A nanobody against soluble cytochrome b562 from Vibrio

The surface this nanobody covered was a mostly helical face of soluble cytochrome b562 from Vibrio, where two stretches of chain mixed hydrophobic and charged side chains. No binding was measured, and every structure and outcome here was a prediction.

Target sequence: MLKKITILLLVMCFSPAWAHDDVQSSMRQIKKAFVDAAHSSSVEEMKGAMGRLDEIVSHLKQEEYQGDRGKTMKEGFQKLAVAIDQVKSELNQGNLQSAKDKLKAIDELRSEYHRKVR

Starting nanobody: EVQLLESGGGLVQAGDSLRLSCAASGRTSSILRIGWFRQAPGKEREFVAAIGWFVDVTYYADSVKGRFTISRDNAKNTVYLQMNSLKPEDTAIYYCAAEGVRGDGWGLDEEDYDYWGQGTQVTVSS

This is the structural model for those sequences.
């Protein structure tokens, strides 16, 4: 327990810029996967894009973040994970257009939480 | 790679309506969101409204809510800003801007937009 927390604290102490670059790179990858999902012409193509999006967000959701800003970031990733699951549920039922309609919620969450953490 | 061309500006009287157009060309599949910004003389450029390129979601600055409406015509790759009940305070150069998939931006602030048009003048006389 304490050793895992110590390693995380050392990473956070070294630079907000260093941690910022990692998170910002992941945010760009989320944006690309979102656009790929929006452009998909088949359920299989959209499942691929949503799978990449889900993988990135699941990773970010599991990271430890510090302070009130970090708590807000974690809340945002948790809500984003739920919205991604709702899109995947439509895809598993073969409902391409309904899955695309649910991307609206993902766009709203990414805009809302970007503003809150700035 | 993405070009934006604004049109529809002009001189109108207070209370009039005006519709701006933002025609996108080039790699439009790279666009996530189109926004409108405005800059009055001697002031900072400010956000007005935005609309998702592929998803039907809109955002408005408080100063224009209820008066301005942003919309999209997919067949023409064009975004519109319908401006009703215009006031002299709405006088500005209006710019359309696009948030791209490869850019660092995520929000609605001016630095979140990667491509910019040259602007169109709107003048509202009292």

Residues are numbered sequentially along each chain, with no antibody scheme. In the starting model, the nanobody's CDR2 lay against target Phe34, His39, Leu103 and Lys104, while CDR3 gathered around target Lys31 and CDR1 reached target Asp107. Each trial mutated the nanobody's running best.

Trial 1. Introduced together, Tyr59Leu and Asp112Leu produced a predicted loss in binding. Tyr59 in CDR2 had hydrogen-bonded to target Asp107 and rested on Ser111, whereas Asp112 in CDR3 only grazed target His114. Leucine cannot make that side-chain hydrogen bond, but the variant could not be placed reliably on the target, and neither mutation was tested alone.

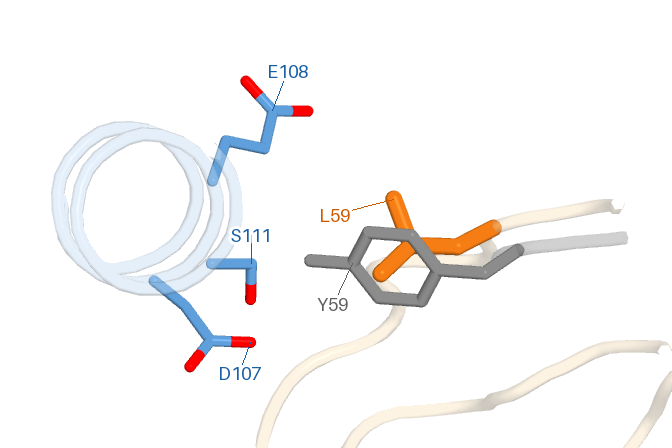
Tyr59Leu beside target Asp107, Glu108 and Ser111, with the old side chain gray, the new one orange and target residues blue. The close-ups each come from a single predicted structure, whose polar contacts are dashed; only those that persist from model to model count as bonds in the text.

Trial 2. In the Gly100Arg and Gly105Arg variant, the modelled interaction was weakened. Both CDR3 glycines had hydrogen-bonded to target Lys31 through their backbones. Bulky, positive side chains around a lysine may have been unwelcome, though no dependable pose emerged to show this.

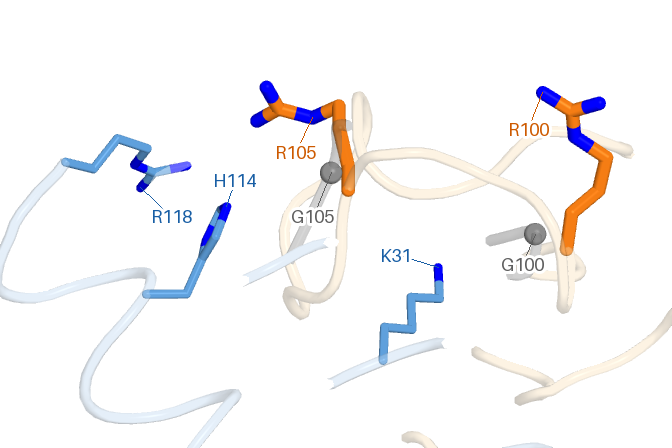
Gly100Arg and Gly105Arg with target Lys31, His114 and Arg118.

Trial 3. Gly107Pro was predicted to make the nanobody bind worse. This CDR3 glycine had only brushed target His114, and the variant's placement was uncertain. Proline restricts the backbone, so it may have disturbed the loop next to the nanobody's well-packed Trp106.

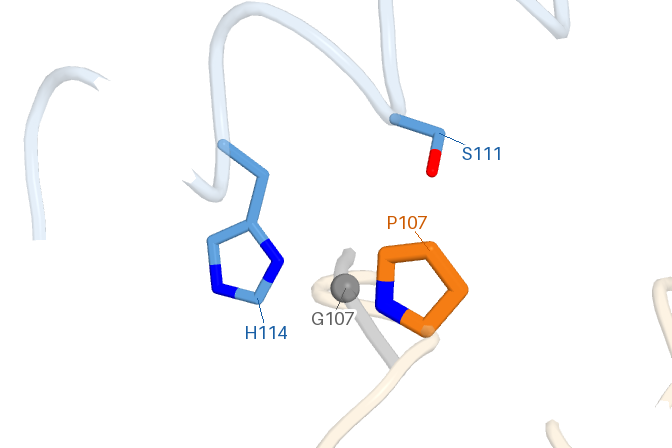
Gly107Pro near target Ser111 and His114.

Trial 4. The binder with Asp56Asn and Glu99Trp fell far short of the running best in the prediction. Asp56 in CDR2 had made a backbone hydrogen bond to target Lys104, and Glu99 in CDR3 had formed salt bridges with target Lys31 and Arg110. The pair removed two negative charges near basic residues and added a large ring, but with no trustworthy pose the cause stayed open.

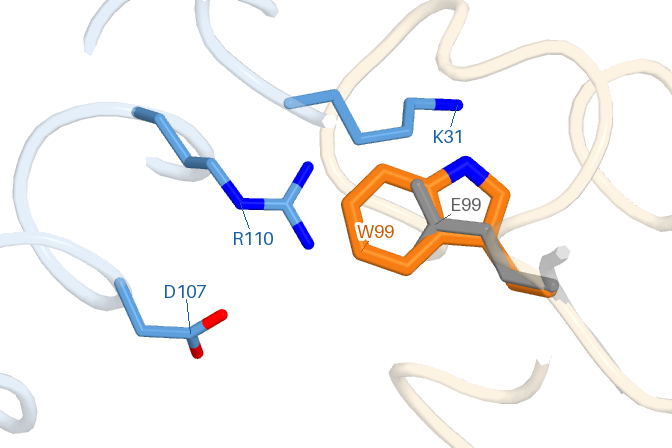
Glu99Trp, laid onto the earlier design's pose, with target Lys31, Asp107 and Arg110.

Trial 5. According to the structural model, Arg33Phe decreased binding. Arg33 in CDR1 had formed a salt bridge with target Asp107 and a hydrogen bond with Ser111, while sitting close to the like charge of target Arg110. Phenylalanine would remove that repulsion but offers no polar group in return, which may explain why the variant found no clear position.

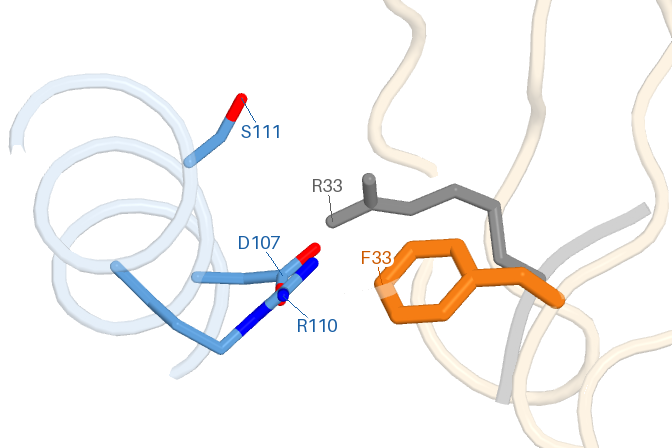
Arg33Phe with target Asp107, Arg110 and Ser111.

Trial 6. Put into the running best, Arg33Gln and Gly107Tyr brought a computed loss in binding. Glutamine could not keep the salt bridge to target Asp107, and tyrosine added bulk where glycine had skimmed target His114. Either could have mattered, and the pose was again unreliable.

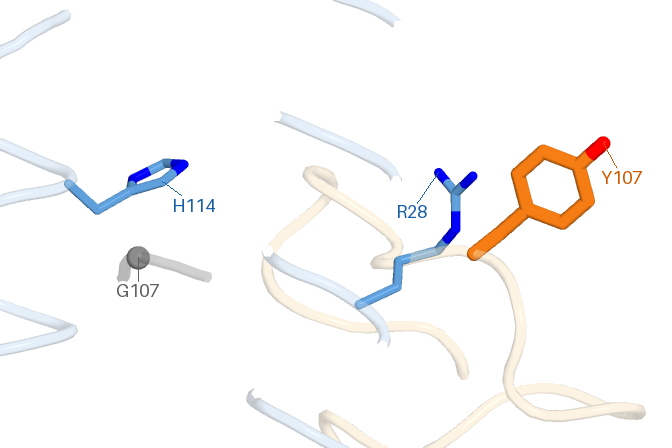
Gly107Tyr, laid onto the earlier design's pose, with target Arg28 and His114.

Trial 7. With Arg102Asp and Glu110Pro, the predicted interaction was strengthened, and both CDR3 mutations were carried forward. Nanobody residue 102 only grazed target Arg28 before and after, and nanobody residue 110 had no lasting contact either way, so the contacts did not explain the gain. Aspartate may have suited the basic surroundings, or proline may have steadied the loop.

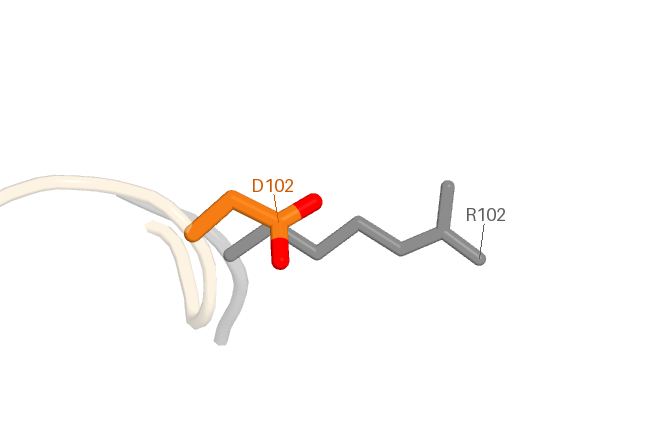
Arg102Asp, with no target residue close enough to be drawn.

Trial 8. Phe54Leu made the nanobody bind better in the model, and it was kept. Both side chains at this CDR2 position packed against target Val35, Ala38 and His39. Since the partners were unchanged, the smaller, more flexible leucine perhaps fitted this patch more comfortably than a flat ring.

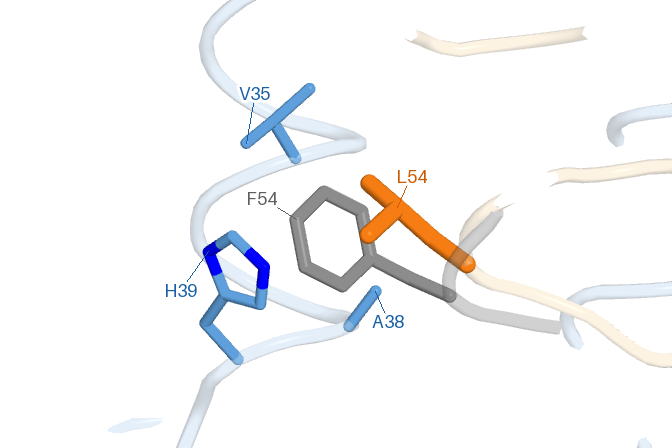
Phe54Leu against target Val35, Ala38 and His39.

Trial 9. The binder with Gly103Ile roughly matched the running best in predicted binding and was not adopted. The backbone hydrogen bond from this CDR3 position to target Lys31 survived, as it needed no particular side chain. Nanobody Trp106 gained a backbone hydrogen bond to target Arg110, while nanobody Val101 left target Val35 and nanobody Asp102 lost a salt bridge with target Lys32. These shifts may have cancelled out.

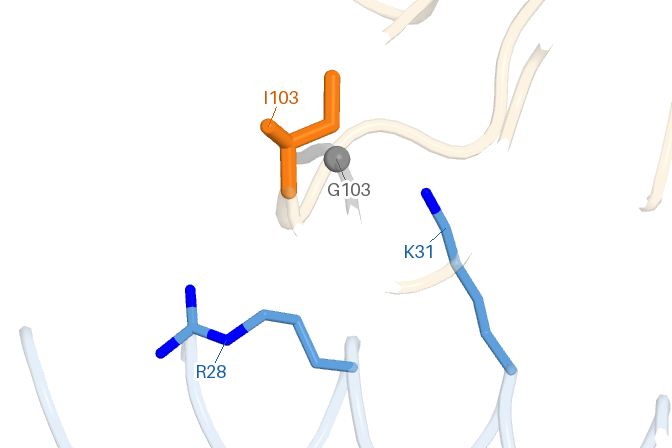
Gly103Ile near target Arg28 and Lys31.

Trial 10. According to the model, Gly107Arg with Leu108Thr decreased binding sharply. In CDR3, Gly107 by then made a backbone hydrogen bond to target His114, and Leu108 lightly touched target Ser111 and Arg115. The variant had no convincing pose. Every replacement of Gly107 so far had accompanied a loss, suggesting a need for glycine's small size or flexibility, although only proline was tested alone.

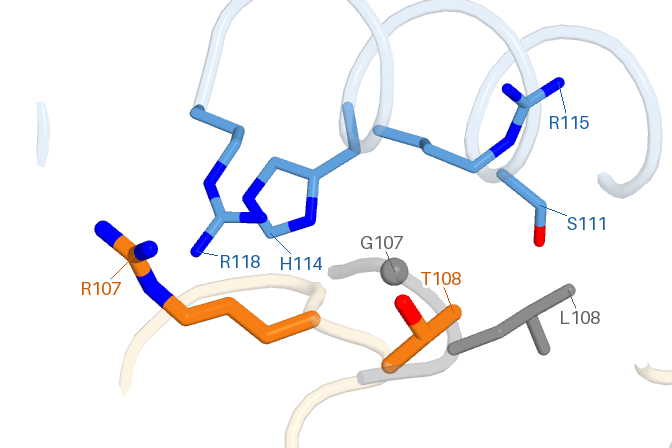
Gly107Arg and Leu108Thr with target Ser111, His114, Arg115 and Arg118.

Trial 11. Introduced into the running best, Arg33Tyr produced a predicted gain in binding and was carried forward. Arginine's salt bridge to target Asp107 and hydrogen bond to Ser111 gave way to hydrogen bonds with target Asp107 and Arg110, plus packing on Asp107. Nanobody Trp106 added contacts with target Phe34 and Arg110, though nanobody Glu99 lost both salt bridges. Tyrosine probably relieved the charge repulsion while supplying the hydroxyl that phenylalanine had lacked in an earlier background.

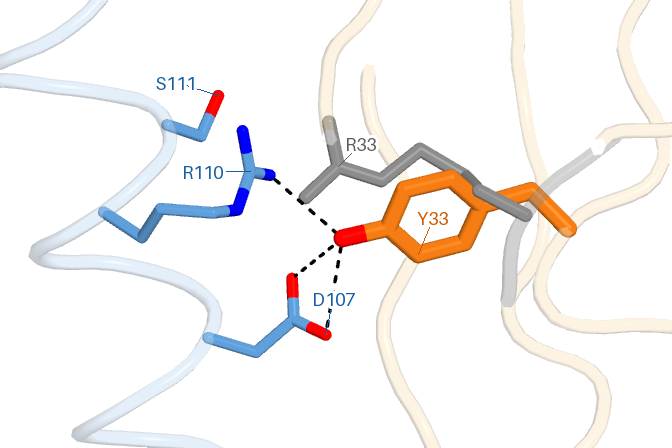
Arg33Tyr with target Asp107, Arg110 and Ser111.

Trial 12. In the Gly105Arg variant, the computed interaction was preserved, and the running best stood. The backbone hydrogen bond to target Lys31 remained, and the new side chain added no contact. This cast suspicion on Gly100Arg, or the combination, in trial 2, although the background had since changed.

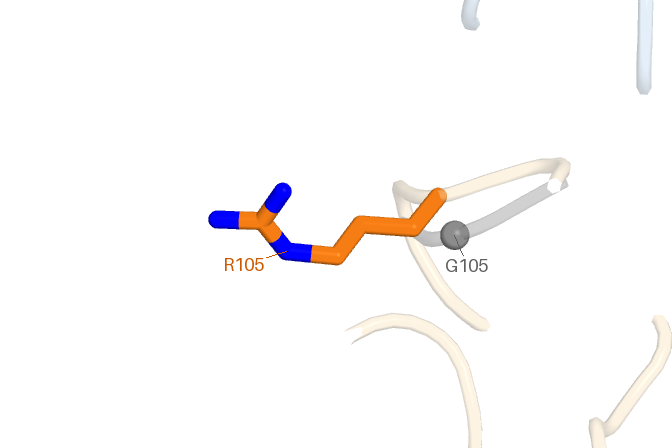
Gly105Arg, with no target residue near enough to be drawn.

Trial 13. Tyr33Asn was expected to make the nanobody bind worse. Asparagine held no stable contact where tyrosine had linked target Asp107 and Arg110, and nanobody Trp106 lost its backbone hydrogen bond to Arg110. Polarity alone seemed insufficient, probably because asparagine was too short to reach.

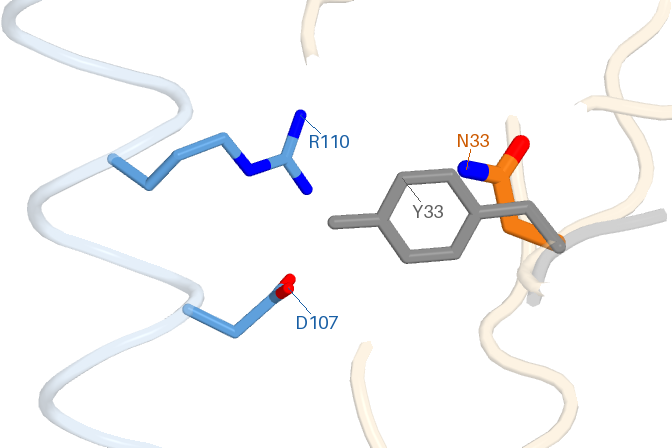
Tyr33Asn with target Asp107 and Arg110.

Trial 14. The binder with Leu54Ile and Val55Pro underperformed the running best by a wide predicted margin. Isoleucine kept only target Ala38, losing Val35 and His39. Proline retained valine's packing on target Phe34, Leu103 and Asp107 and added Lys104. The thinner contact at nanobody position 54 may have been responsible, but proline could also have strained CDR2.

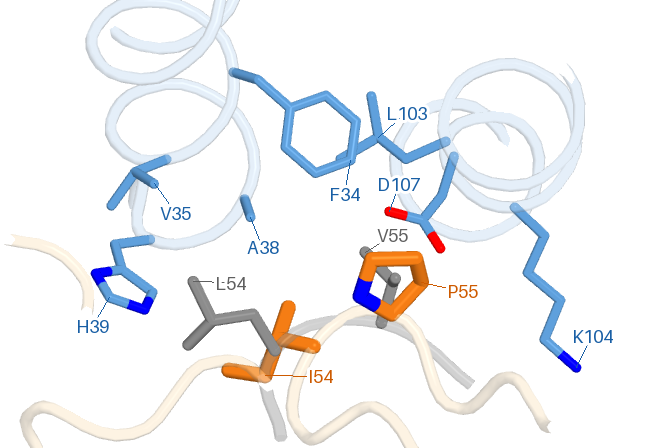
Leu54Ile and Val55Pro with target Phe34, Val35, Ala38, His39, Leu103, Lys104 and Asp107.

Trial 15. In the structural model, Leu54Val decreased binding. Valine still touched target Ala38 and His39 but no longer reached Val35, and nanobody Val55 lost its packing on target Asp107. Like isoleucine, valine branches next to the backbone, so this patch appeared to prefer leucine's more distant branching.

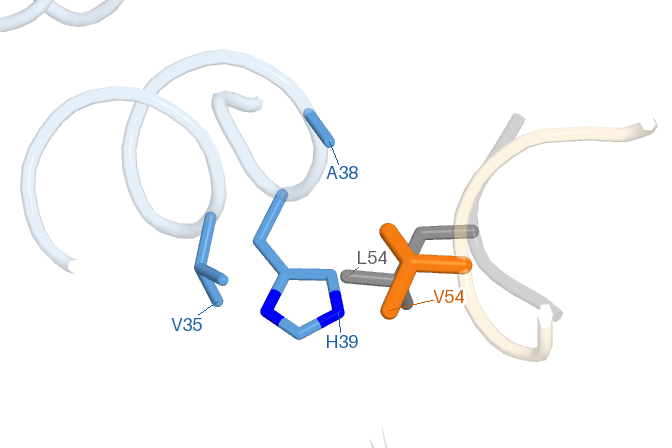
Leu54Val against target Val35, Ala38 and His39.

Trial 16. Introduced into the running best, Tyr59Lys produced a large predicted loss in binding. Tyrosine had hydrogen-bonded to target Asp107 and to the backbone of Asp107 and Glu108, while packing on Glu108 and Ser111. Lysine instead made a salt bridge with Asp107 and a hydrogen bond with Ser111, and nanobody Val55 and Val57 each lost a packing contact. The charge pair apparently could not replace the ring and its hydroxyl.

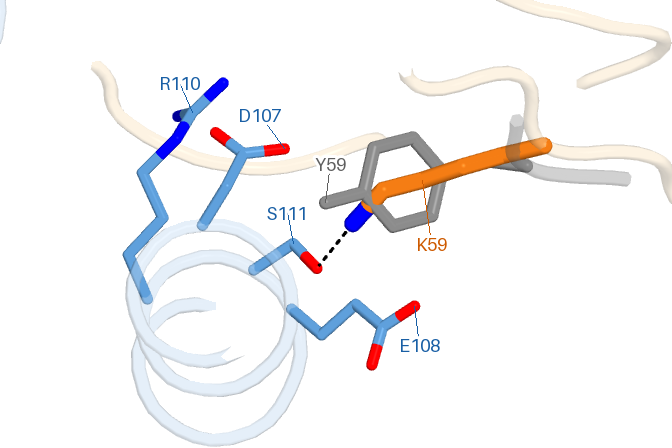
Tyr59Lys with target Asp107, Glu108, Arg110 and Ser111.

The overall best came from trial 11 and carried Arg33Tyr, Phe54Leu, Arg102Asp and Glu110Pro. It was predicted to bind far better than the start, with a confidently modelled interface.

Final nanobody: EVQLLESGGGLVQAGDSLRLSCAASGRTSSILYIGWFRQAPGKEREFVAAIGWLVDVTYYADSVKGRFTISRDNAKNTVYLQMNSLKPEDTAIYYCAAEGVDGDGWGLDPEDYDYWGQGTQVTVSS

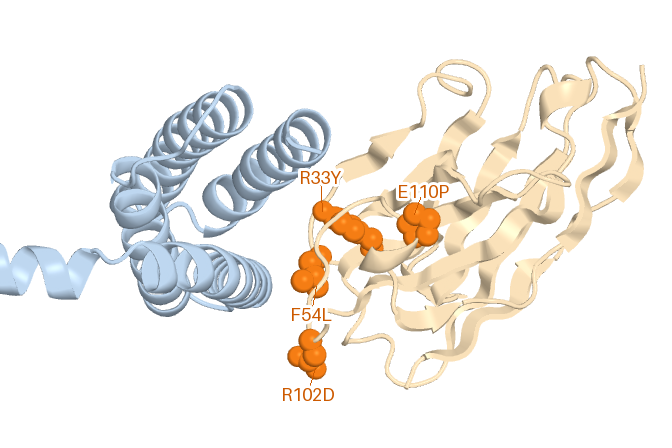
The whole final complex, with the target pale blue, the nanobody pale orange and side chains that differ from the start as orange spheres.

Around target Asp107, the predictions favored tyrosines at nanobody positions 33 and 59, which combined packing with hydrogen bonding and did better than the positive residues that formed salt bridges there. On target Val35, Ala38 and His39, they favored leucine at position 54 over phenylalanine or valine. Nanobody Val55, Val57, Val101 and Trp106 supplied the remaining packing, though none was mutated alone. Target Lys31 was held by the CDR3 backbone at positions 100, 103 and 105, and the latter two each tolerated a larger side chain without benefit. Asp102 and Pro110 in the nanobody were favored only as a pair. The predictions argued against short or purely hydrophobic residues at position 33, against giving up Tyr59 and, less certainly, against replacing the nanobody's Gly100 or Gly107.